The target is a SnoaL-like domain-containing protein from Alphaproteobacteria. Its binding site combines a helical face with neighbouring loops and strands, and the binder is an antibody Fv. All structures and binding effects here are computed, not measured.

Target sequence: MASIRDRLNNLARDYAIAWSSGEPEAVAEFYAPDGQITINRGEPLQGRPAIAEMAKGFYAEFPDLEVRCDMMRWAGNHAIFVWTLEGHHSQTGNHVVTRGWEEWELTPDFKVQTSLGWFDADDYQRQIDGA

Starting Fv: VH: EVQLVQSGAEVKKPGASVKVSCKASGYIFTKRLIHWVRQAPGQGLEWIGGIIPKIGYPIYRRKFQGRVTMTADTSTSTVYMELSSLRSEDTAVYYCARGEPHGGFYWGQGTLVTVSS VL: DVQVTQSPSSLSASVGDRVTITCRSSQSLINFNGKNRLSWYLHKPGKAPQLLIYEGSSRESGVPDRFSGSGSGTDFTLTISSLQPEDFATYYCMQLVGFPWTFGQGTKVEIK

Backbone model:
Amino acid sequence: MASIRDRLNNLARDYAIAWSSGEPEAVAEFYAPDGQITINRGEPLQGRPAIAEMAKGFYAEFPDLEVRCDMMRWAGNHAIFVWTLEGHHSQTGNHVVTRGWEEWELTPDFKVQTSLGWFDADDYQRQIDGA
Amino acid sequence: EVQLVQSGAEVKKPGASVKVSCKASGYIFTKRLIHWVRQAPGQGLEWIGGIIPKIGYPIYRRKFQGRVTMTADTSTSTVYMELSSLRSEDTAVYYCARGEPHGGFYWGQGTLVTVSS
Amino acid sequence: DVQVTQSPSSLSASVGDRVTITCRSSQSLINFNGKNRLSWYLHKPGKAPQLLIYEGSSRESGVPDRFSGSGSGTDFTLTISSLQPEDFATYYCMQLVGFPWTFGQGTKVEIK
């Protein structure tokens, strides 16, 4: 019988695997049907179709995208997924390694209801430029 | 000062293969991805694919998978696109294009490939 | 696949005319980082395509002020405020939000 800790750690690992798979719909399936993600306080992306389109956008920027789970922490249904994103930018070919996190509110069935994603956008752009 | 210089025009028969070269200069070759785009006579522009030169990682448009091979030679700062099993509809001008962070491209001069029996 | 459609397919104009070309996308071209992944190109026979506008509205270095881009999301416009003899060409929009990257079908601007 998997503990709550085991379930949440598996969720984080499997989410990173889904991101690394290059399959936009695999990423979206981790969200509730009406779930949402906001990236760096941008406009919320509401629903699985919009989330799949967001993932497709990342794959267009990084055709060899890899995402790793660095850490998973939680308090009840509130969780922090700490990640590293790595790839070569599709326009420049420069290697990008960016660390960030997603702050989750989870449903009782362990779907992401809301995600707040954060990373250093200026550093991301500097790496794309080759700085 | 950035230059992409492509190999010369080619005439091929159906079923043959063609390999077009694109020699880059004026920048650090491994710091930019190279893409290929073609234009058939009377048609618009069509993206074929690209390659990450540092690691030799190609990205192919599905339409061309199985017929296209892209490679990079970092020692000569040259990328290659080889298209096999040529058909008359592959007659086109083929461009290499260097990608920019902002989403623009800087293009080579083009290589006319004519496929005729 | 993301489809982009230009309008008109061709037009005739005189030197000094104001020209507008539209590009409409089947889905939003705004990426995860809030950037419009839409570029405009000028293309003349026998020449390489030339970048005019990137990220929907930003003019490339060296491109004359008469070229401007506007719009966001799904609807974009290229405007040439006063057409010059060297501007008779075919114009393309290109989306970069998703693979395969796709071009509009082109707009041929011809001398009247």

Binder residues carry HC (heavy chain) or LC (light chain), and unprefixed residues are the target's. Numbering is sequential along each chain, not an antibody scheme.

At the start, the HC mainly covers the target's H88–G93 segment and reaches P63 and D64. The LC lies along the E53–E61 helix, with further contacts at P63, S90 and Y124. Each design mutates the incumbent, the best design so far, and is compared with it.

## Design 1: HC G104→T

With HC G104→T, binding drops, per model. The CDR-H3 glycine only grazes Q91, and the threonine variant cannot be placed reliably. The loop may need glycine's flexibility, but the contacts do not establish a cause.

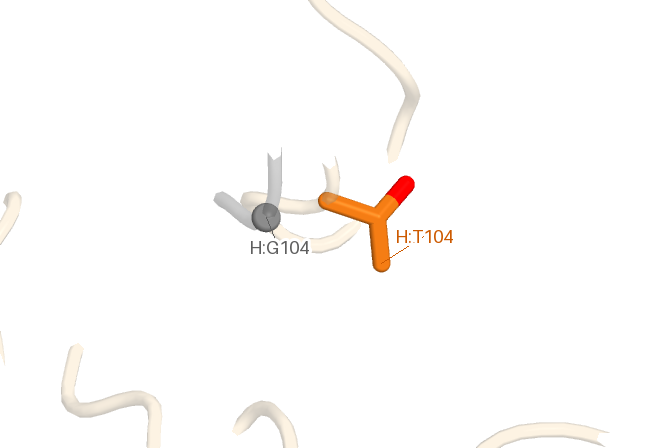
HC G104→T, with the old side chain gray and the new one orange; target residues, blue in close-ups, are too distant to appear here. Each close-up shows one of several predicted models, with close polar atoms joined by dashes; the text counts only contacts that most of the models share.

## Design 2: LC F99→Y

The predicted call on LC F99→Y is greatly reduced binding. This CDR-L3 phenylalanine rests against A60 and P63. The variant has no dependable pose, but tyrosine's added hydroxyl plausibly suits that nonpolar patch poorly.

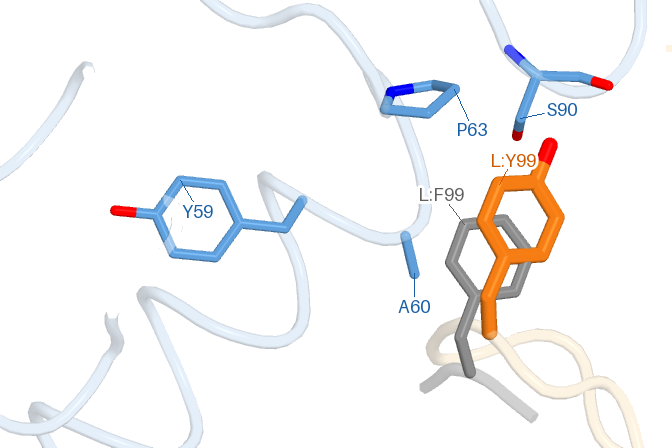
LC F99→Y laid onto the incumbent's pose, with Y59, A60, P63 and S90.

## Design 3: HC R32→G

With HC R32→G, the modelled Fv appears to bind less tightly. The CDR-H1 arginine lies against T92, and their backbones share a hydrogen bond. The variant's placement is uncertain; glycine could keep such a bond, but it removes the side chain and may loosen the loop.

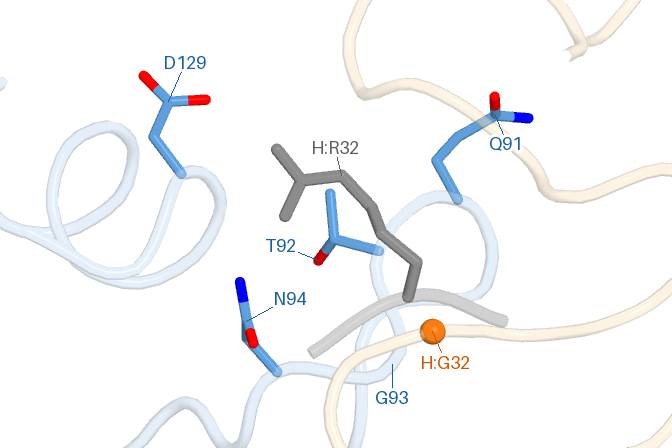
HC R32→G beside Q91–N94 and D129.

## Design 4: HC F105→Y

Predicted binding under HC F105→Y is impaired. The CDR-H3 phenylalanine only brushes Q91, and the model settles on no firm pose for tyrosine. The extra hydroxyl may be hard to accommodate, though so slight a contact explains little.

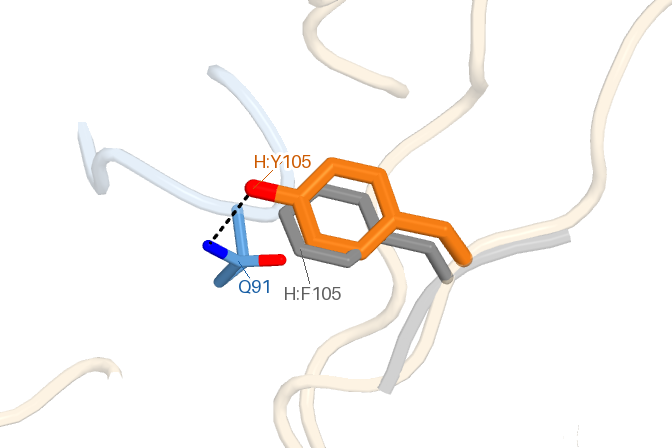
HC F105→Y next to Q91.

## Design 5: LC G98→A

Following LC G98→A, the Fv is predicted to bind more strongly, and this design becomes the incumbent. Both residues make only marginal contact with A60, so no new contact explains the gain. Alanine restricts the backbone and may steady CDR-L3 beside LC F99.

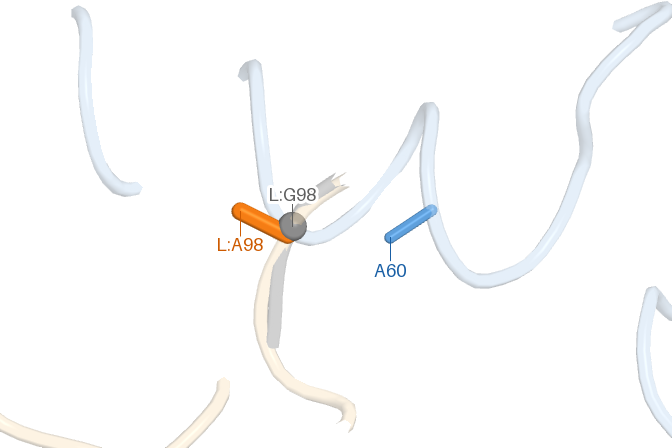
LC G98→A next to A60.

## Design 6: HC I55→Q

Binding drops sharply with HC I55→Q, per model. The CDR-H2 isoleucine sits against H88, while the glutamine variant has no trustworthy pose. A branched hydrocarbon probably covers the histidine ring better than a flexible, polar amide.

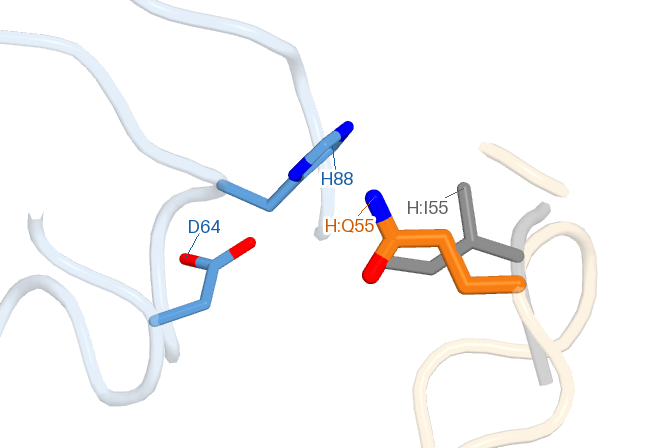
HC I55→Q laid onto the incumbent's pose, with D64 and H88.

## Design 7: HC R32→F

For HC R32→F, the prediction is reduced binding. Phenylalanine keeps both the packing and the backbone hydrogen bond with T92, and HC Y57 gains a hydrogen bond to the P63 backbone. These contacts do not explain the decline. Arginine's charge may help at longer range, perhaps through nearby D129.

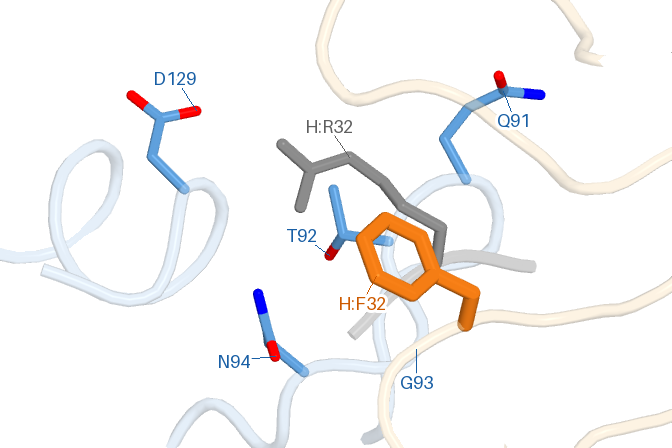
HC R32→F beside Q91–N94 and D129.

## Design 8: LC W101→F

With LC W101→F, the Fv appears in the model to bind far less tightly. The CDR-L3 tryptophan presses on S90, whereas phenylalanine merely skims A60 and Q91. HC H35 also loses its hydrogen bond to the S90 backbone. The larger ring likely helps seat this target loop against both chains.

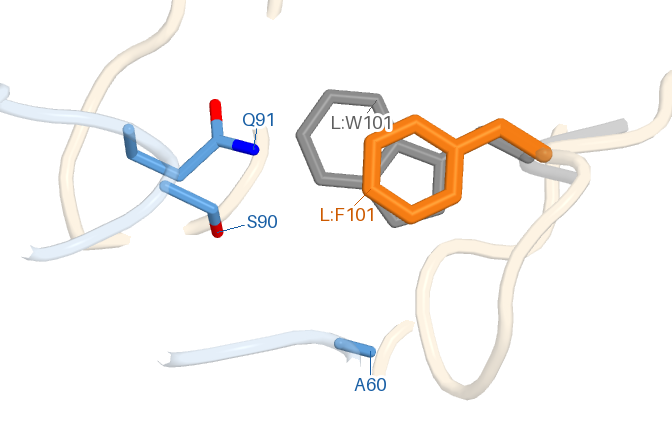
LC W101→F with A60, S90 and Q91.

## Design 9: LC R37→K

Following LC R37→K, the Fv is expected to bind more strongly, and the mutation joins LC G98→A in the incumbent. Lysine keeps the CDR-L1 salt bridge to E61. LC F99 gains packing against Y59, while LC N31 loses its hydrogen bond to E61. The shorter cation may let the LC settle better on the helix.

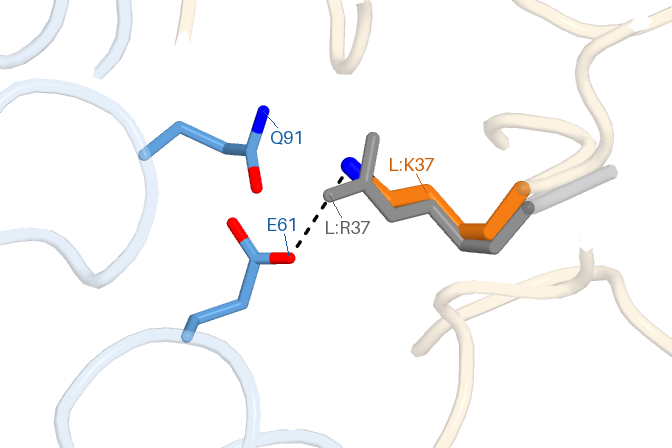
LC R37→K with E61 and Q91.

## Design 10: HC R32→E

With HC R32→E, binding falls steeply, per model. Arginine's contacts with T92 give way to an unresolved pose. Glycine and phenylalanine remove the positive charge and rank lower, and glutamate reverses it at a larger cost, which suggests that this position prefers a cation.

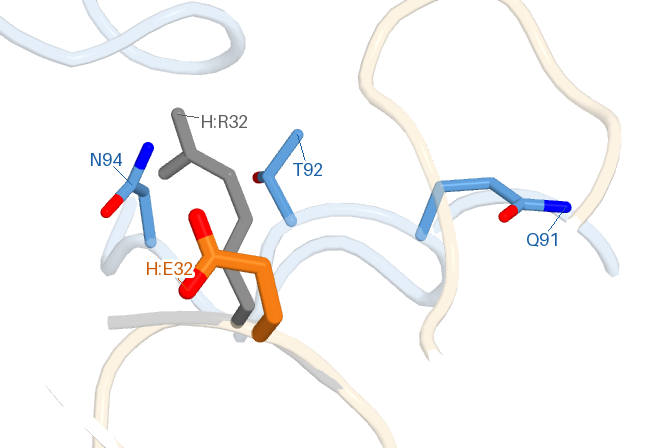
HC R32→E beside Q91, T92 and N94.

## Design 11: HC F105→L

The predicted call on HC F105→L is essentially no change, so the incumbent stays. Phenylalanine now packs against Q91, which leucine scarcely reaches. The HC L33 backbone bond to T92 and the LC W101 packing on S90 also disappear. The contacts do not show why these losses cost so little.

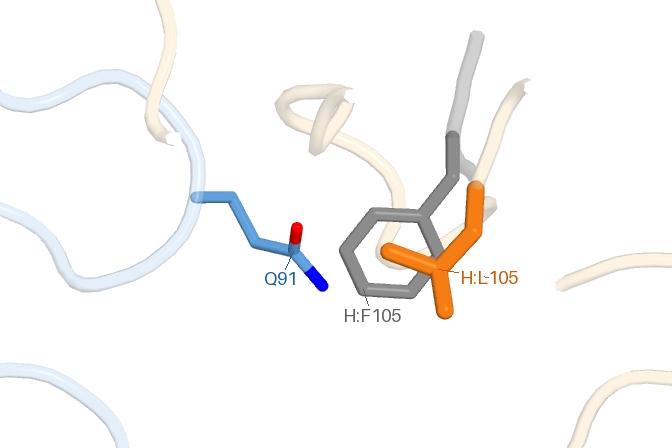
HC F105→L next to Q91.

## Design 12: LC N31→D

With LC N31→D, the modelled Fv appears to bind much less tightly. Asparagine lightly touches E61, and aspartate puts a negative charge beside that carboxylate, so repulsion is the likely cause. LC F32 loses G57, and HC R32 and HC L33 lose their backbone bonds to T92. New packing by HC L33 on H89 and G93, and by HC I52 on D64, does not compensate.

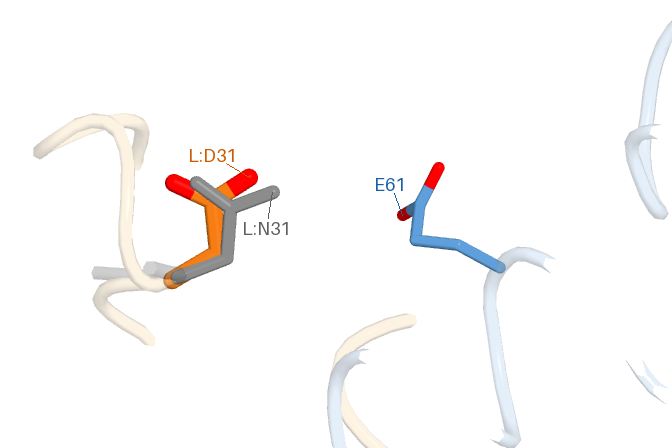
LC N31→D next to E61.

## Design 13: HC G104→Y

Computed binding under HC G104→Y is impaired. Where glycine hardly meets Q91, tyrosine packs and hydrogen-bonds with it. HC H35 gains a bond to the Q91 backbone, and HC L33 gains packing on T92 and G93. However, HC R32 loses its T92 backbone bond, LC F99 leaves Y59, and LC W101 leaves S90. Together with the threonine result, this suggests that a side chain here disturbs the wider fit.

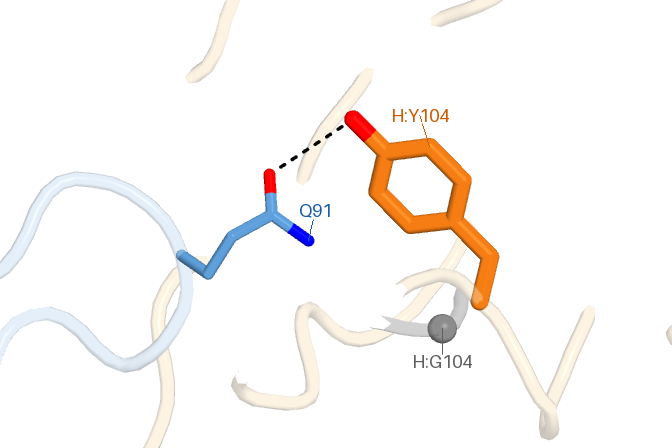
HC G104→Y next to Q91.

## Design 14: HC L33→V

Following HC L33→V, the Fv is predicted to bind far more strongly, making this design the incumbent. The CDR-H1 leucine packs against S90 and Q91; valine covers both and adds T92. The backbone hydrogen bond shifts from T92 to Q91, while LC Q27 loses its bond to E53. The shorter, β-branched side chain probably lets the target loop nestle closer.

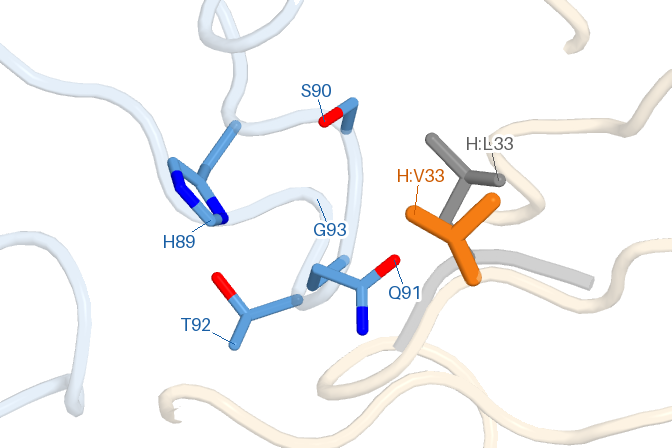
HC L33→V against H89–G93.

## Design 15: LC W101→R

Binding drops with LC W101→R, per model. Arginine trades tryptophan's packing on S90 for hydrogen bonds to S90 and Q91. HC H35 gains a bond to Q91, LC L96 packs on Q91 and LC F99 on S90, but HC F105 loses its Q91 packing. The new bonds may not repay the loss of the broad ring and the cost of partly burying a charge.

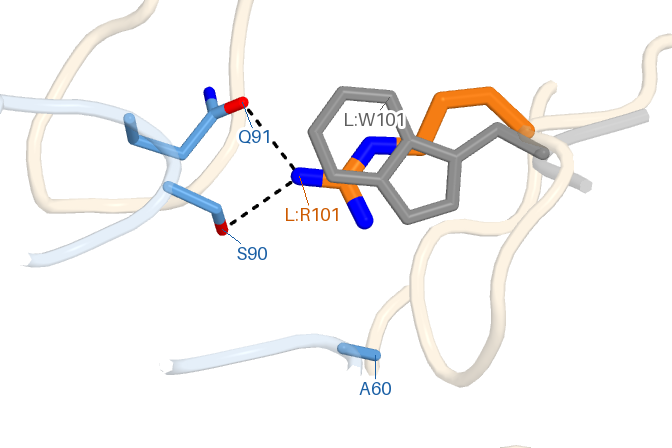
LC W101→R with A60, S90 and Q91.

## Design 16: HC G103→S

The prediction for HC G103→S is about the same binding, and the mutation is not carried forward. Glycine and serine both sit at the fringe of Q91, so this CDR-H3 position seems to tolerate a small side chain without benefiting from it.

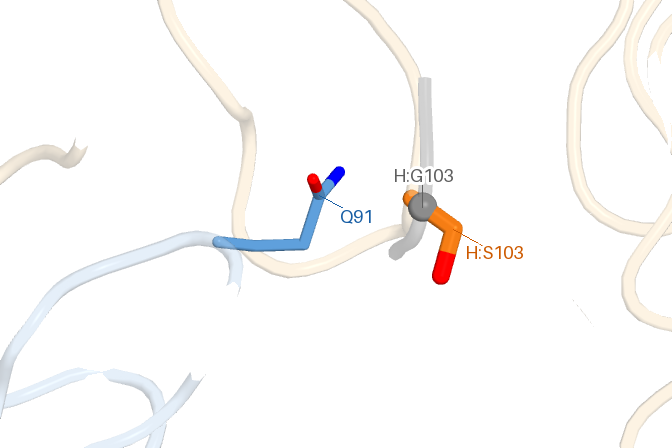
HC G103→S next to Q91.

## The resulting design

Design 14 is the best overall. It carries LC G98→A, LC R37→K and HC L33→V, has a confidently modelled interface, and ranks far above the start in predicted binding.

Its sequence: VH: EVQLVQSGAEVKKPGASVKVSCKASGYIFTKRVIHWVRQAPGQGLEWIGGIIPKIGYPIYRRKFQGRVTMTADTSTSTVYMELSSLRSEDTAVYYCARGEPHGGFYWGQGTLVTVSS VL: DVQVTQSPSSLSASVGDRVTITCRSSQSLINFNGKNKLSWYLHKPGKAPQLLIYEGSSRESGVPDRFSGSGSGTDFTLTISSLQPEDFATYYCMQLVAFPWTFGQGTKVEIK

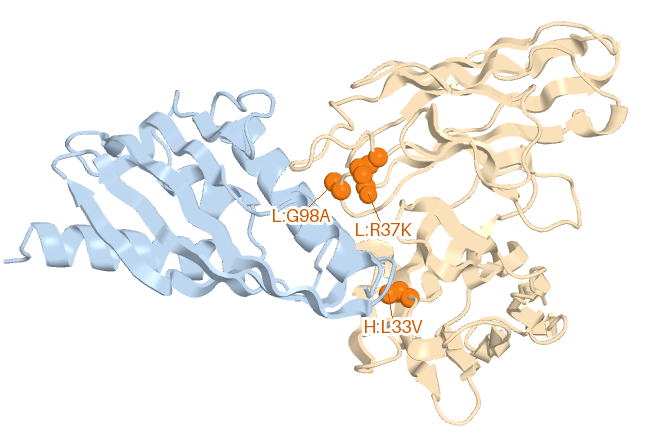
The final complex, with the target pale blue, the binder pale orange and the side chains that differ from the start as orange spheres.

## What this target wants

At the S90–T92 loop, the predictions favor a close fit with backbone hydrogen bonds. Compact HC V33, positively charged HC R32 and the broad ring of LC W101 each outrank the alternatives tried. HC H35 bonds to the S90 backbone, and the backbones of HC E100 and HC G104 bond to Q91. HC position 105 accepts nonpolar phenylalanine or leucine, while hydrophobic HC I55 suits H88.

Along the helix, they favor LC F99 against Y59, A60 and P63, alanine at LC position 98, and LC K37 paired with E61. LC F32 and HC Y57 supply further aromatic packing, though neither is varied here.

The predictions disfavor negative charge at LC position 31 or HC position 32, added polarity at HC I55, HC F105 or LC F99, and bulk at HC G104. Extra hydrogen bonds alone do not ensure better predicted binding, particularly when they displace existing packing.